# Lab notebook: reshaping a minibinder for an edge strand and its neighboring helix

An arginine stands at the end of the target's last strand, long, positively charged and within reach of a partner. Around it lie an exposed strand edge, a helix face and a loop holding a second arginine. The target is a DUF1257 domain-containing protein from Cyanobacteriota; the binder is a small designed protein of 81 residues.

Target sequence: MSHFSTLRSKITDAELLKASLRDLGFTVETNTEVRGMGCQRVHADIVAVLDGSYDIGWVHNEDGTYSIVADLWGVARKHNLAELMTSVNQKYAVQQTLSAVAKRPGLQNANIQVKVRG

Starting binder: QKKFKFSVNIDFFIDKEADIDAIEIYIKDEKGNKIGSRKYKGPLYLDNTKALEKALEIIEKDYEKITKFESEKEFKDFLKQ

This is the structural model for those sequences.
Amino acid sequence: MSHFSTLRSKITDAELLKASLRDLGFTVETNTEVRGMGCQRVHADIVAVLDGSYDIGWVHNEDGTYSIVADLWGVARKHNLAELMTSVNQKYAVQQTLSAVAKRPGLQNANIQVKVRG
Amino acid sequence: QKKFKFSVNIDFFIDKEADIDAIEIYIKDEKGNKIGSRKYKGPLYLDNTKALEKALEIIEKDYEKITKFESEKEFKDFLKQ
């Protein structure tokens, strides 16, 4: 019996996701196990290591998106999951924008400023 | 080296539950005035970059034009045509 939940996401770029997680201060591991309640483990392609005994994983789907895999009850013990997911999506959007800007020759020397308003 | 300085600004507007409701991409002059603003409204899902890329293409063209002008007045006169 598994306590892991899987949530769909629209994230598609592994390098942007890893950069976002590192920018939020997480230790990021790849192709390893997500820690769940007790001795439960599940494999993920990208893992954010959280405080305590729980992790959040991302698993690559056939359609190119990543699904989120975690023991949501375990993670919720120390984290506000909604706020965490919001922070990840915000950082990912910033990283995605910076990547897109970097590909524009006419913006290579531009002073780029990014702000998140909420 | 007396060119009028500009920055490219990208503002993300957050609406509930981690969704980005809109982005605004604009050029700002040294005095903080917005020039050439493009705002994409609606849910911006992370798997769809087409709106972002279109906005950046437009801003790139505007930025290239504006950085060739020697003064703010010259640029503003161009925009009135």
């Amino acid at each position: 019996m598994s306590h892991f939940s899987t949530l769909r996401s629209k994230i598609t770029d592994a390098e942007l996701l890893k950069a976002s997680l590192r920018d939020l201060g997480f230790t990021v591991e790849t192709n390893t196990e997500v820690r769940g309640m007790g001795c439960q483990r599940v494999h993920a392609d990208i893992v954010a290591v959280l405080d305590g005994s729980y992790d959040i994983g991302w698993v690559h789907n056939e359609d190119g998106t990543y699904s989120i895999v975690a023991d949501l009850w375990g993670v919720a013990r120390k984290h506000n999951l909604a706020e965490l997911m919001t922070s990840v999506n915000q950082k990912y959007a910033v990283q995605q924008t910076l990547s897109a800007v970097a590909k524009r020759p006419g913006l290579q020397n531009a002073n780029i400023q990014v702000k998140v308003r909420g | 080296q007396k060119k009028f300085k500009f920055s490219v600004n990208i503002d993300f507007f957050i609406d509930k539950e981690a969704d980005i409701d809109a982005i605004e991409i604009y050029i700002k002059d040294e005095k903080g005035n917005k020039i050439g603003s493009r705002k994409y409204k609606g849910p911006l899902y992370l798997d769809n970059t087409k709106a972002l890329e279109k906005a950046l293409e437009i801003i790139e063209k505007d930025y290239e034009k504006i950085t060739k002008f020697e003064s703010e007045k010259e640029f503003k006169d161009f925009l009135k045509q």

The arginine at the strand end is target Arg117, and the one in the loop is target Arg104. In the starting model, binder strand 1 (around residues 7 to 15) pairs with the target strand running from Ile112 to Arg117. Binder helix 1 covers target Thr97, Ala100 and Val101 and the loop from Arg104 to Ala110. Between them, the binder's Leu46 loop sits near target Lys10 and Tyr92.

Structures and binding outcomes alike are computed here, not measured, and whether any of these designs really binds is unknown. Each trial starts from the reference, the best design so far, which at first is the starting binder.

## Trial 1: p.Phe12Leu with p.Phe13Leu

Both swaps fall in binder strand 1. Phe12 packs against target Ala93, Val94, Thr97, Val114 and Val116, while its backbone pairs with Lys115 and Arg117. Phe13 lies against target Arg117.

The p.Phe12Leu, p.Phe13Leu variant of the binder is predicted to keep its affinity, so the reference stands. The pose shifts: Leu12 now meets target Thr97, Ile112 and Val114 and pairs with Gln113 and Lys115, and Leu13 touches Lys115 and Arg117. Leucine is smaller than phenylalanine but still greasy, which may be why little is lost.

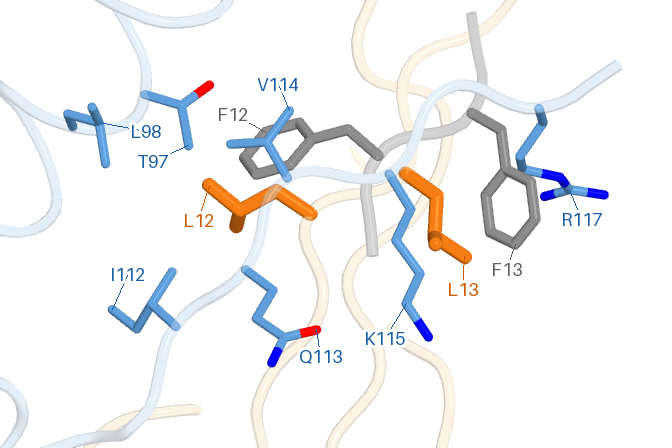
The p.Phe12Leu and p.Phe13Leu swaps, with the old side chains in gray, the new ones in orange and target residues including Thr97, Ile112, Val114, Lys115 and Arg117 in blue. Throughout, dashed lines are the polar contacts of just the one model drawn; only those that persist from model to model count as bonds in the text.

## Trial 2: p.Phe12Thr with p.Leu52Ser

Phe12 returns to the bench with the contacts just described. Its partner, Leu52 in binder helix 1, packs on target Thr97 and Ala100.

The p.Phe12Thr, p.Leu52Ser variant is predicted to bind less strongly than the reference, which is kept. Thr12 retains only Thr97 as a packing partner, pairs with target Gln113 and Lys115, and adds a side-chain hydrogen bond to the backbone of Gln113. Ser52 has no lasting contact. Two greasy side chains become small polar ones, a likely cost on this surface, though the trial cannot divide it between them.

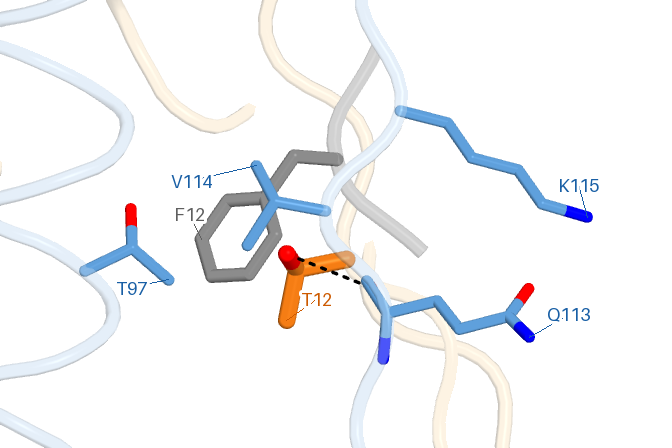
The p.Phe12Thr swap beside target Thr97, Gln113, Val114 and Lys115.

## Trial 3: p.Ile10Arg with p.Phe12Val

Ile10, also in strand 1, packs on target Thr97 and pairs with Gln113 and Lys115. Phe12 is again the second site.

Predicted binding by the p.Ile10Arg, p.Phe12Val variant trails that of the reference, which does not change. Arg10 reaches target Leu107 and Ile112 and pairs with Asn111 and Gln113. Val12 keeps Thr97 and Val114 but loses the helix contacts at Ala93 and Val94. A charged side chain set against Leu107 and Ile112 is a plausible weakness, as is the smaller side chain at position 12.

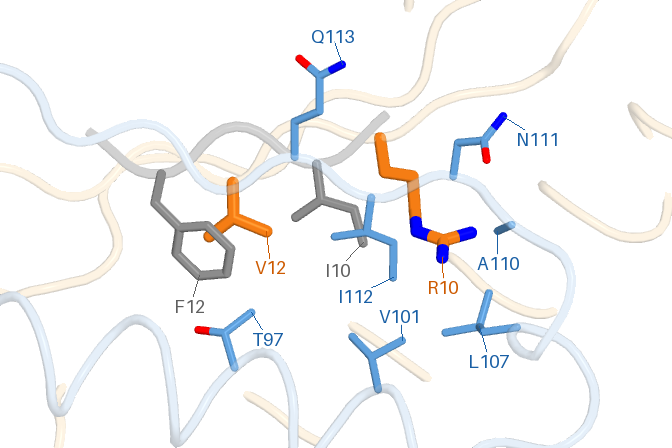
The p.Ile10Arg and p.Phe12Val swaps, with target Thr97, Val101, Leu107, Ala110, Asn111, Ile112 and Gln113 drawn.

## Trial 4: p.Ser7Thr with p.Ala18Thr

Ser7, at the start of strand 1, rests on target Asn111. Ala18, in strand 2, packs on target Thr86.

Flagging p.Ser7Thr, p.Ala18Thr — probably indistinguishable from the reference, so neither swap is carried forward. Thr7 hydrogen-bonds to target Asn111 and also meets Gln113, while Thr18 loses its contact. Elsewhere, binder Asp11 gives up its salt bridge with target Arg117 as binder Asp47 forms one with target Lys10. One ionic contact replacing another may help explain the even result.

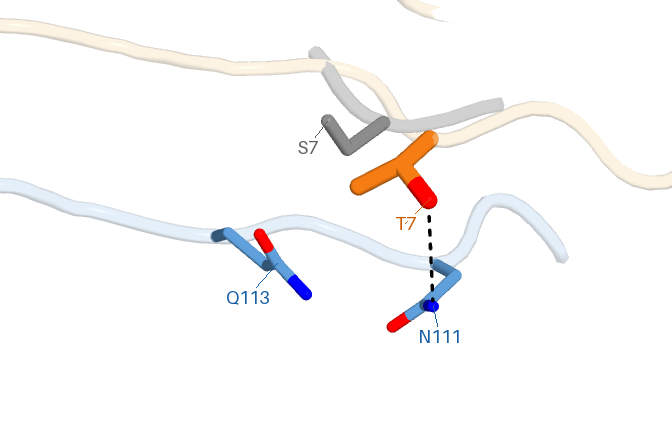
The p.Ser7Thr swap next to target Asn111 and Gln113.

## Trial 5: p.Leu46Trp with p.Glu53Asp

Leu46, in the loop before helix 1, packs on target Lys10, Asn89, Tyr92 and Ala93, and its backbone hydrogen-bonds to Gln96. Glu53, early in the helix, makes a backbone hydrogen bond to target Arg104.

Given p.Leu46Trp, p.Glu53Asp, the variant is expected to equal the reference in binding the target; the reference remains. Trp46 keeps Lys10, Asn89 and Tyr92 but drops Ala93 and the bond to Gln96. Asp53 holds on to its backbone bond. The broad aromatic ring of tryptophan may make up for what leucine gave.

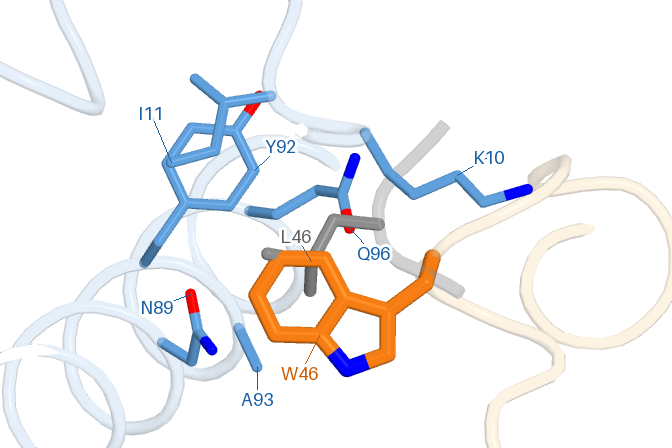
The p.Leu46Trp swap among target Lys10, Ile11, Asn89, Tyr92, Ala93 and Gln96.

## Trial 6: p.Ser7Asn with p.Val8Leu

Ser7 touches target Asn111. Next to it, Val8 packs on target Ile112 and pairs through its backbone with Asn111 and Gln113.

If p.Ser7Asn, p.Val8Leu is tested, it should come out far ahead of the reference, according to the model. Both swaps are carried forward in a new reference. Asn7 has no lasting contact, and Leu8 only grazes target Asn111. The strand has shifted, however: Ile10 now packs on Ile112 and pairs with Asn111 and Gln113, and Asp11 forms a salt bridge with Lys115. The new side chains themselves do not explain the large gain. The shift may contribute, but similar ones in the first two trials brought no improvement.

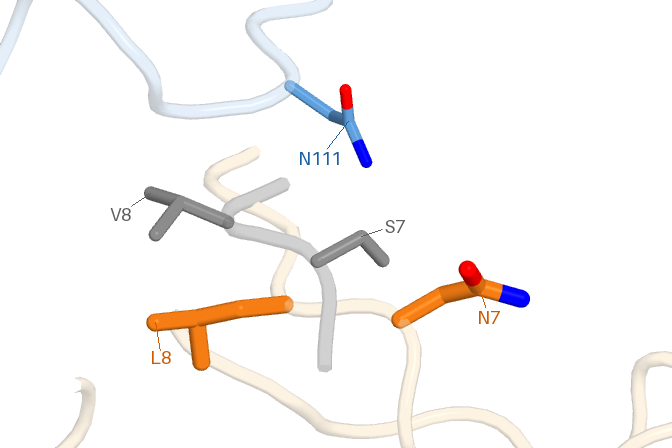
The p.Ser7Asn and p.Val8Leu swaps, drawn with target Asn111.

## Trial 7: p.Ile10Asn with p.Phe13Asp

In the new reference, Ile10 packs on target Ala110 and Ile112 and pairs with Asn111 and Gln113. Phe13 lies across target Lys115 and Arg117.

The p.Ile10Asn, p.Phe13Asp variant of the binder loses affinity by a large predicted margin, leaving the reference in place. Neither Asn10 nor Asp13 keeps a lasting contact, the pose shifts, and Asp11 loses its salt bridge with target Lys115. Polar and charged side chains are probably poor substitutes for two greasy ones here, although the loss cannot be assigned to either swap alone.

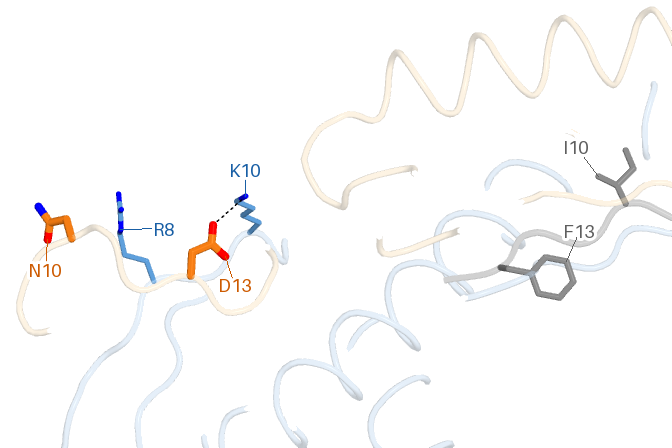
The p.Ile10Asn and p.Phe13Asp swaps, with target Arg8 and Lys10 drawn.

## Trial 8: p.Phe12Leu with p.Glu60Ala

Phe12 now packs on target Thr97, Val101, Ile112 and Val114 and pairs with Gln113 and Lys115. Glu60, in helix 1, forms a salt bridge with target Arg104, hydrogen-bonds to the backbone of Gly106 and packs against Leu107.

The p.Phe12Leu, p.Glu60Ala variant is predicted to bind much less strongly, and the reference is retained. Leu12 keeps its pairing but only Thr97 as a packing partner. Ala60 still touches Arg104 and Leu107, without the salt bridge or hydrogen bond. Removing a negative charge that faces an arginine is a likely part of the cost, but Phe12 changed too.

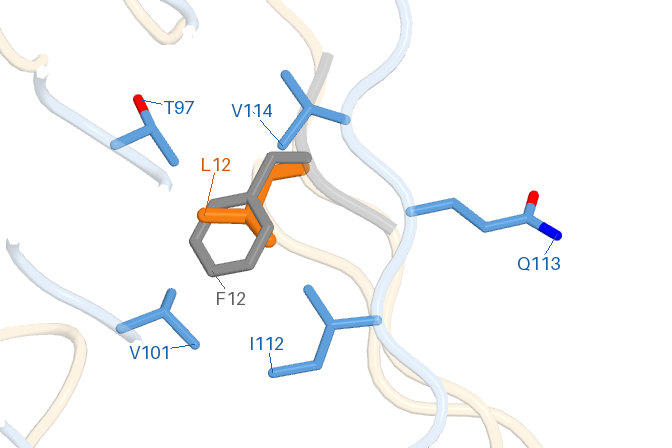
The p.Phe12Leu swap against target Thr97, Val101, Ile112, Gln113 and Val114.

## Trial 9: p.Asp15Gln with p.Glu60Trp

Asp15, at the end of strand 1, only skims target Gln90 and Arg117. Glu60 has the same Arg104, Gly106 and Leu107 contacts as before.

Predicted binding by the p.Asp15Gln, p.Glu60Trp variant trails that of the reference by a wide margin, so nothing is carried over. Gln15 just grazes Arg117. Trp60 stays against Gly106 and Leu107 but loses Arg104 altogether. Tryptophan brings bulk without the negative charge that suited the arginine, which may account for part of the drop.

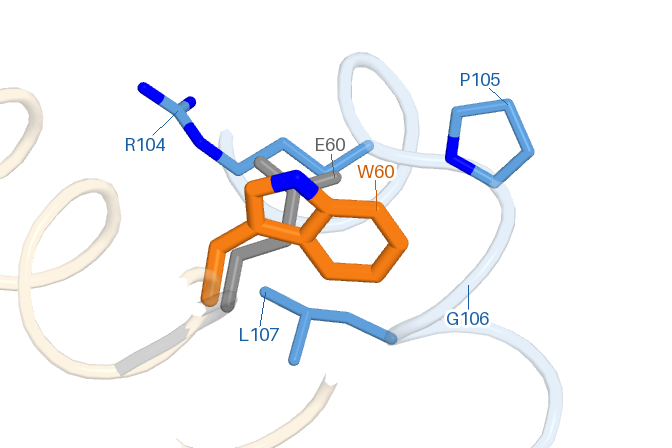
The p.Glu60Trp swap beside target Arg104, Pro105, Gly106 and Leu107.

## Trial 10: p.Asn9Phe with p.Asp47Asn

Asn9, in strand 1, packs on target Asn111. Asp47, in the loop before helix 1, lies against target Lys10.

Flagging p.Asn9Phe, p.Asp47Asn — probably tighter than the reference, by a clear predicted margin. Both swaps join the new reference. Phe9 still rests on Asn111 and Asn47 on Lys10. Binder Asp21 gains a contact with target Arg117, while Glu53 loses its backbone bond to Arg104. These contacts hardly explain the gain, and the trial does not show which swap matters.

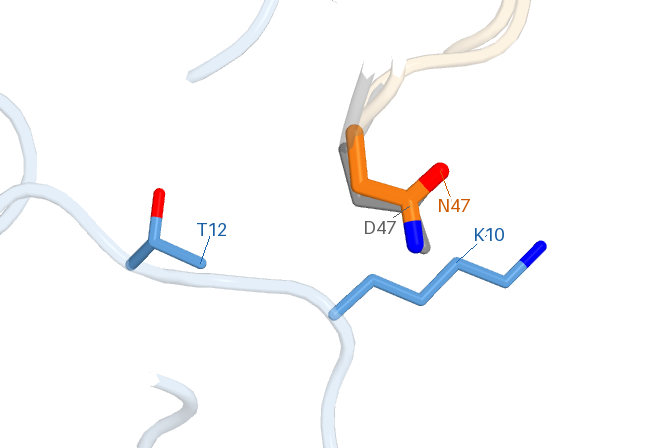
The p.Asp47Asn swap near target Lys10 and Thr12.

## Trial 11: p.Leu46Thr with p.Glu57Ala

Leu46 now packs on target Tyr92 and Ala93, with its backbone bond to Gln96 in place. Glu57, in helix 1, makes only passing contact with target Arg104.

Given p.Leu46Thr, p.Glu57Ala, the variant is expected to fall short of the reference in binding the target, and the reference holds. Thr46 keeps Ala93 and the bond to Gln96 but loses Tyr92; Ala57 grazes Arg104 much as glutamate did. The smaller, more polar threonine probably suits the tyrosine less well, though losing a negative charge near Arg104 could also count.

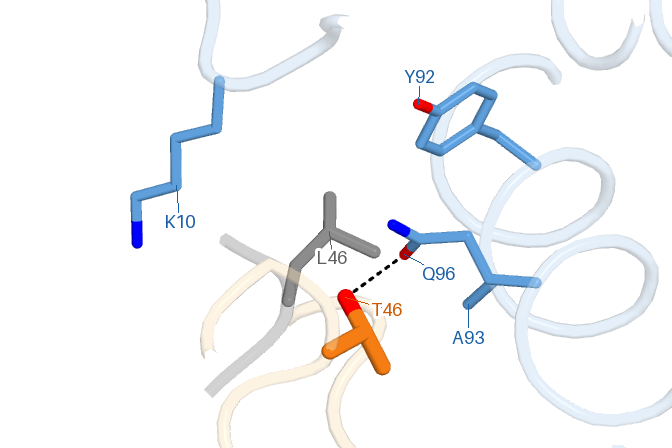
The p.Leu46Thr swap with target Lys10, Tyr92, Ala93 and Gln96.

## Trial 12: p.Ile10His with p.Ile20Leu

Ile10 packs on target Ile112 and pairs with Asn111 and Gln113. Ile20, in strand 2, just brushes target Thr97.

If p.Ile10His, p.Ile20Leu is tested, it should come out far behind the reference, which is therefore unchanged. His10 keeps both the pairing and the contact with Ile112, and Leu20 brushes Thr97 as before. The listed contacts do not account for so large a drop. Histidine's polarity beside Ile112 is one possible reason.

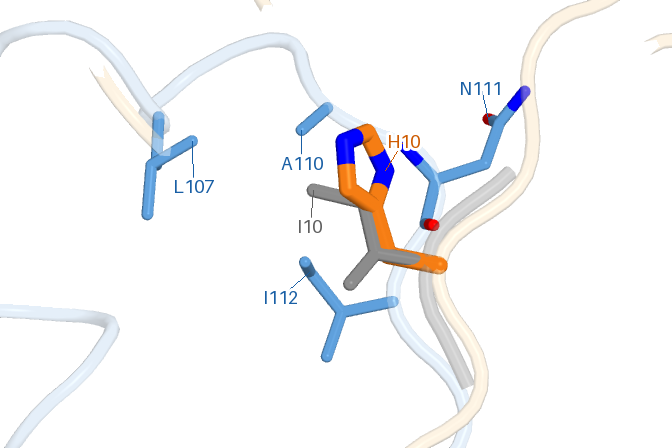
The p.Ile10His swap near target Leu107, Ala110, Asn111 and Ile112.

## Trial 13: p.Phe13Glu with p.Glu60Asp

Phe13 spans target Lys115 and Arg117, and Glu60 holds Arg104, Gly106 and Leu107.

The p.Phe13Glu, p.Glu60Asp variant of the binder loses affinity, again by a large predicted margin; the reference survives. Glu13 forms a salt bridge with target Arg117 but no longer packs there or on Lys115. Asp60 keeps its salt bridge with Arg104, yet loses Gly106 and Leu107. Aspartate is shorter than glutamate, which may explain the lost reach.

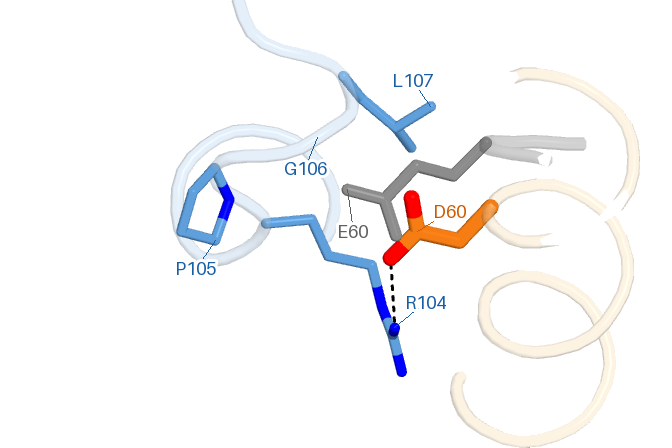
The p.Glu60Asp swap beside target Arg104, Pro105, Gly106 and Leu107.

## Trial 14: p.Phe13Glu with p.Tyr63Phe

Phe13 appears with the same contacts. Tyr63, one helical turn or so beyond Glu60, packs on target Gly106, Leu107 and Ala110.

The p.Phe13Glu, p.Tyr63Phe variant is predicted to bind far less strongly, so the reference is untouched. Glu13 both packs on and forms a salt bridge with Arg117, but abandons Lys115. Phe63 keeps Leu107 and Ala110 and loses Gly106. The new salt bridge apparently does not repay the loss of an aromatic side chain at 13, unless the missing tyrosine hydroxyl is the larger cost.

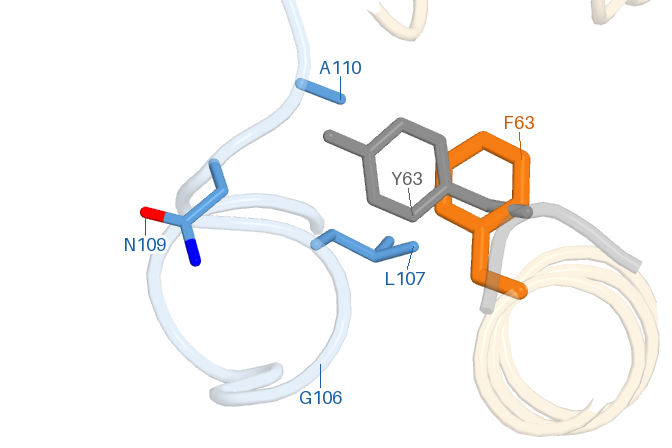
The p.Tyr63Phe swap with target Gly106, Leu107, Asn109 and Ala110.

## Trial 15: p.Glu60Asp with p.Tyr63Phe

These two helix positions now change together. Glu60 contacts target Arg104, Gly106 and Leu107; Tyr63 contacts Gly106, Leu107 and Ala110.

Predicted binding by the p.Glu60Asp, p.Tyr63Phe variant trails that of the reference by a wide margin, and neither swap is kept. Asp60 retains only Arg104, salt bridge included, and Phe63 only Leu107. Both positions lose Gly106, so the shorter acid and the missing hydroxyl may each weaken the hold on this loop.

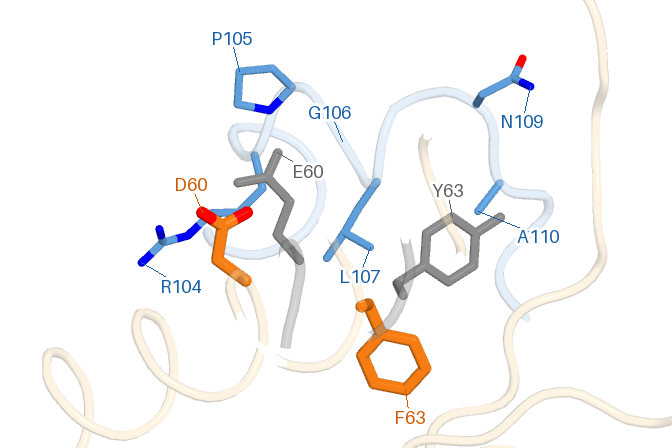
The p.Glu60Asp and p.Tyr63Phe swaps along target Arg104, Pro105, Gly106, Leu107, Asn109 and Ala110.

## Trial 16: p.Ile10Glu with p.Ile14His

Ile10 packs on target Ile112 within the strand pairing. Ile14 packs on target Gln90, Ala93, Val114 and Val116 and pairs with Lys115 and Arg117.

Flagging p.Ile10Glu, p.Ile14His — probably much looser than the reference, which carries on as it was. The pose shifts, leaving Glu10 skimming target Leu7 and Arg8 and His14 without a lasting contact. A charged and a polar side chain have replaced two greasy ones, a likely reason for losing the original arrangement.

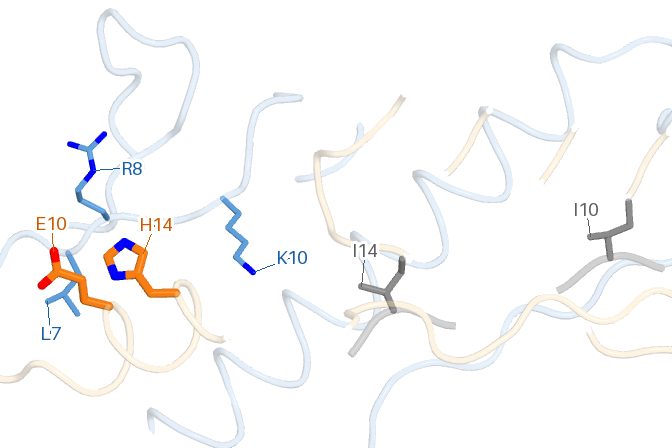
The p.Ile10Glu and p.Ile14His swaps, with target Leu7, Arg8 and Lys10 drawn.

## Trial 17: p.Ile10Phe with p.Phe13Trp

Ile10 and Phe13 come up once more, the first against target Ile112 and the second against Lys115 and Arg117.

Given p.Ile10Phe, p.Phe13Trp, the variant is expected to fall short of the reference in binding the target, and the reference is kept. Phe10 preserves the pairing and Ile112 and adds Ala110; Trp13 keeps both its partners. The contacts look sound, so they do not explain the loss. Excess bulk at one or both sites is a possibility.

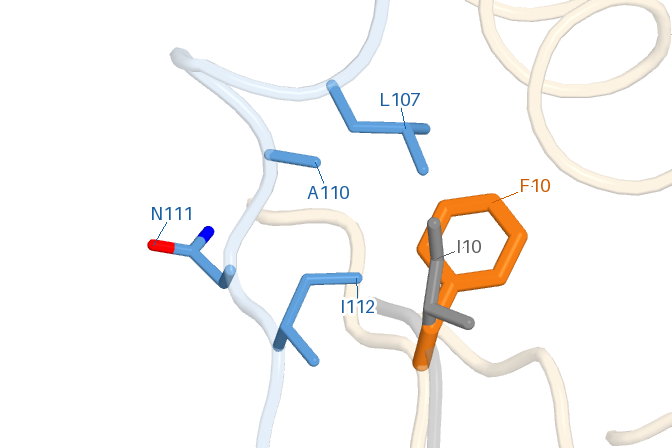
The p.Ile10Phe swap near target Leu107, Ala110, Asn111 and Ile112.

## The final reference

The best design overall is the reference set in trial 10. It carries p.Ser7Asn, p.Val8Leu, p.Asn9Phe and p.Asp47Asn, and is predicted to bind far more strongly than the starting binder.

Final binder: QKKFKFNLFIDFFIDKEADIDAIEIYIKDEKGNKIGSRKYKGPLYLNNTKALEKALEIIEKDYEKITKFESEKEFKDFLKQ

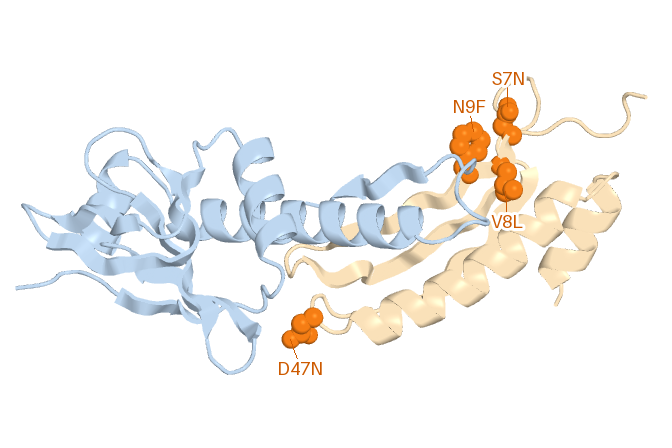
The whole final complex, with the target in pale blue, the binder in pale orange and the side chains that differ from the start as orange spheres.

## What this target wants from a binder

The predictions favor a greasy strand laid along the target's edge strand and a helix that offers a negative charge to the nearby loop. Every trial paired two swaps, so each lesson about a single position is provisional.

At position 10, beside target Ile112, isoleucine is favored. Arginine, asparagine, histidine, glutamate and even phenylalanine all came in variants predicted to be weaker. Position 12 wants a greasy side chain facing target Thr97 and Val114. Phenylalanine is the safest choice: leucine held level once, but was part of a much weaker variant when Glu60 was also lost. Position 14 probably wants isoleucine too, on the evidence of one paired trial.

Position 13 lies across target Lys115 and Arg117, where an acid might seem natural. Yet the variants with aspartate or glutamate there are predicted to be much weaker, even when glutamate forms a salt bridge. Phenylalanine is favored, and leucine was tolerated in the starting context.

In the helix, the predictions favor glutamate at 60, which reaches target Arg104, Gly106 and Leu107 together. Alanine, tryptophan and the shorter aspartate all appeared in much weaker variants. Tyrosine is the better-supported choice at 63, and leucine at 52. In the loop, position 46 seems to accept leucine or tryptophan near target Tyr92, with threonine less promising.

The changes at 7, 8, 9 and 47 are worth keeping as two pairs, since their separate effects are unknown. Above all, the predictions favor avoiding polar or charged side chains at the greasy strand positions, and keeping the glutamate that faces Arg104.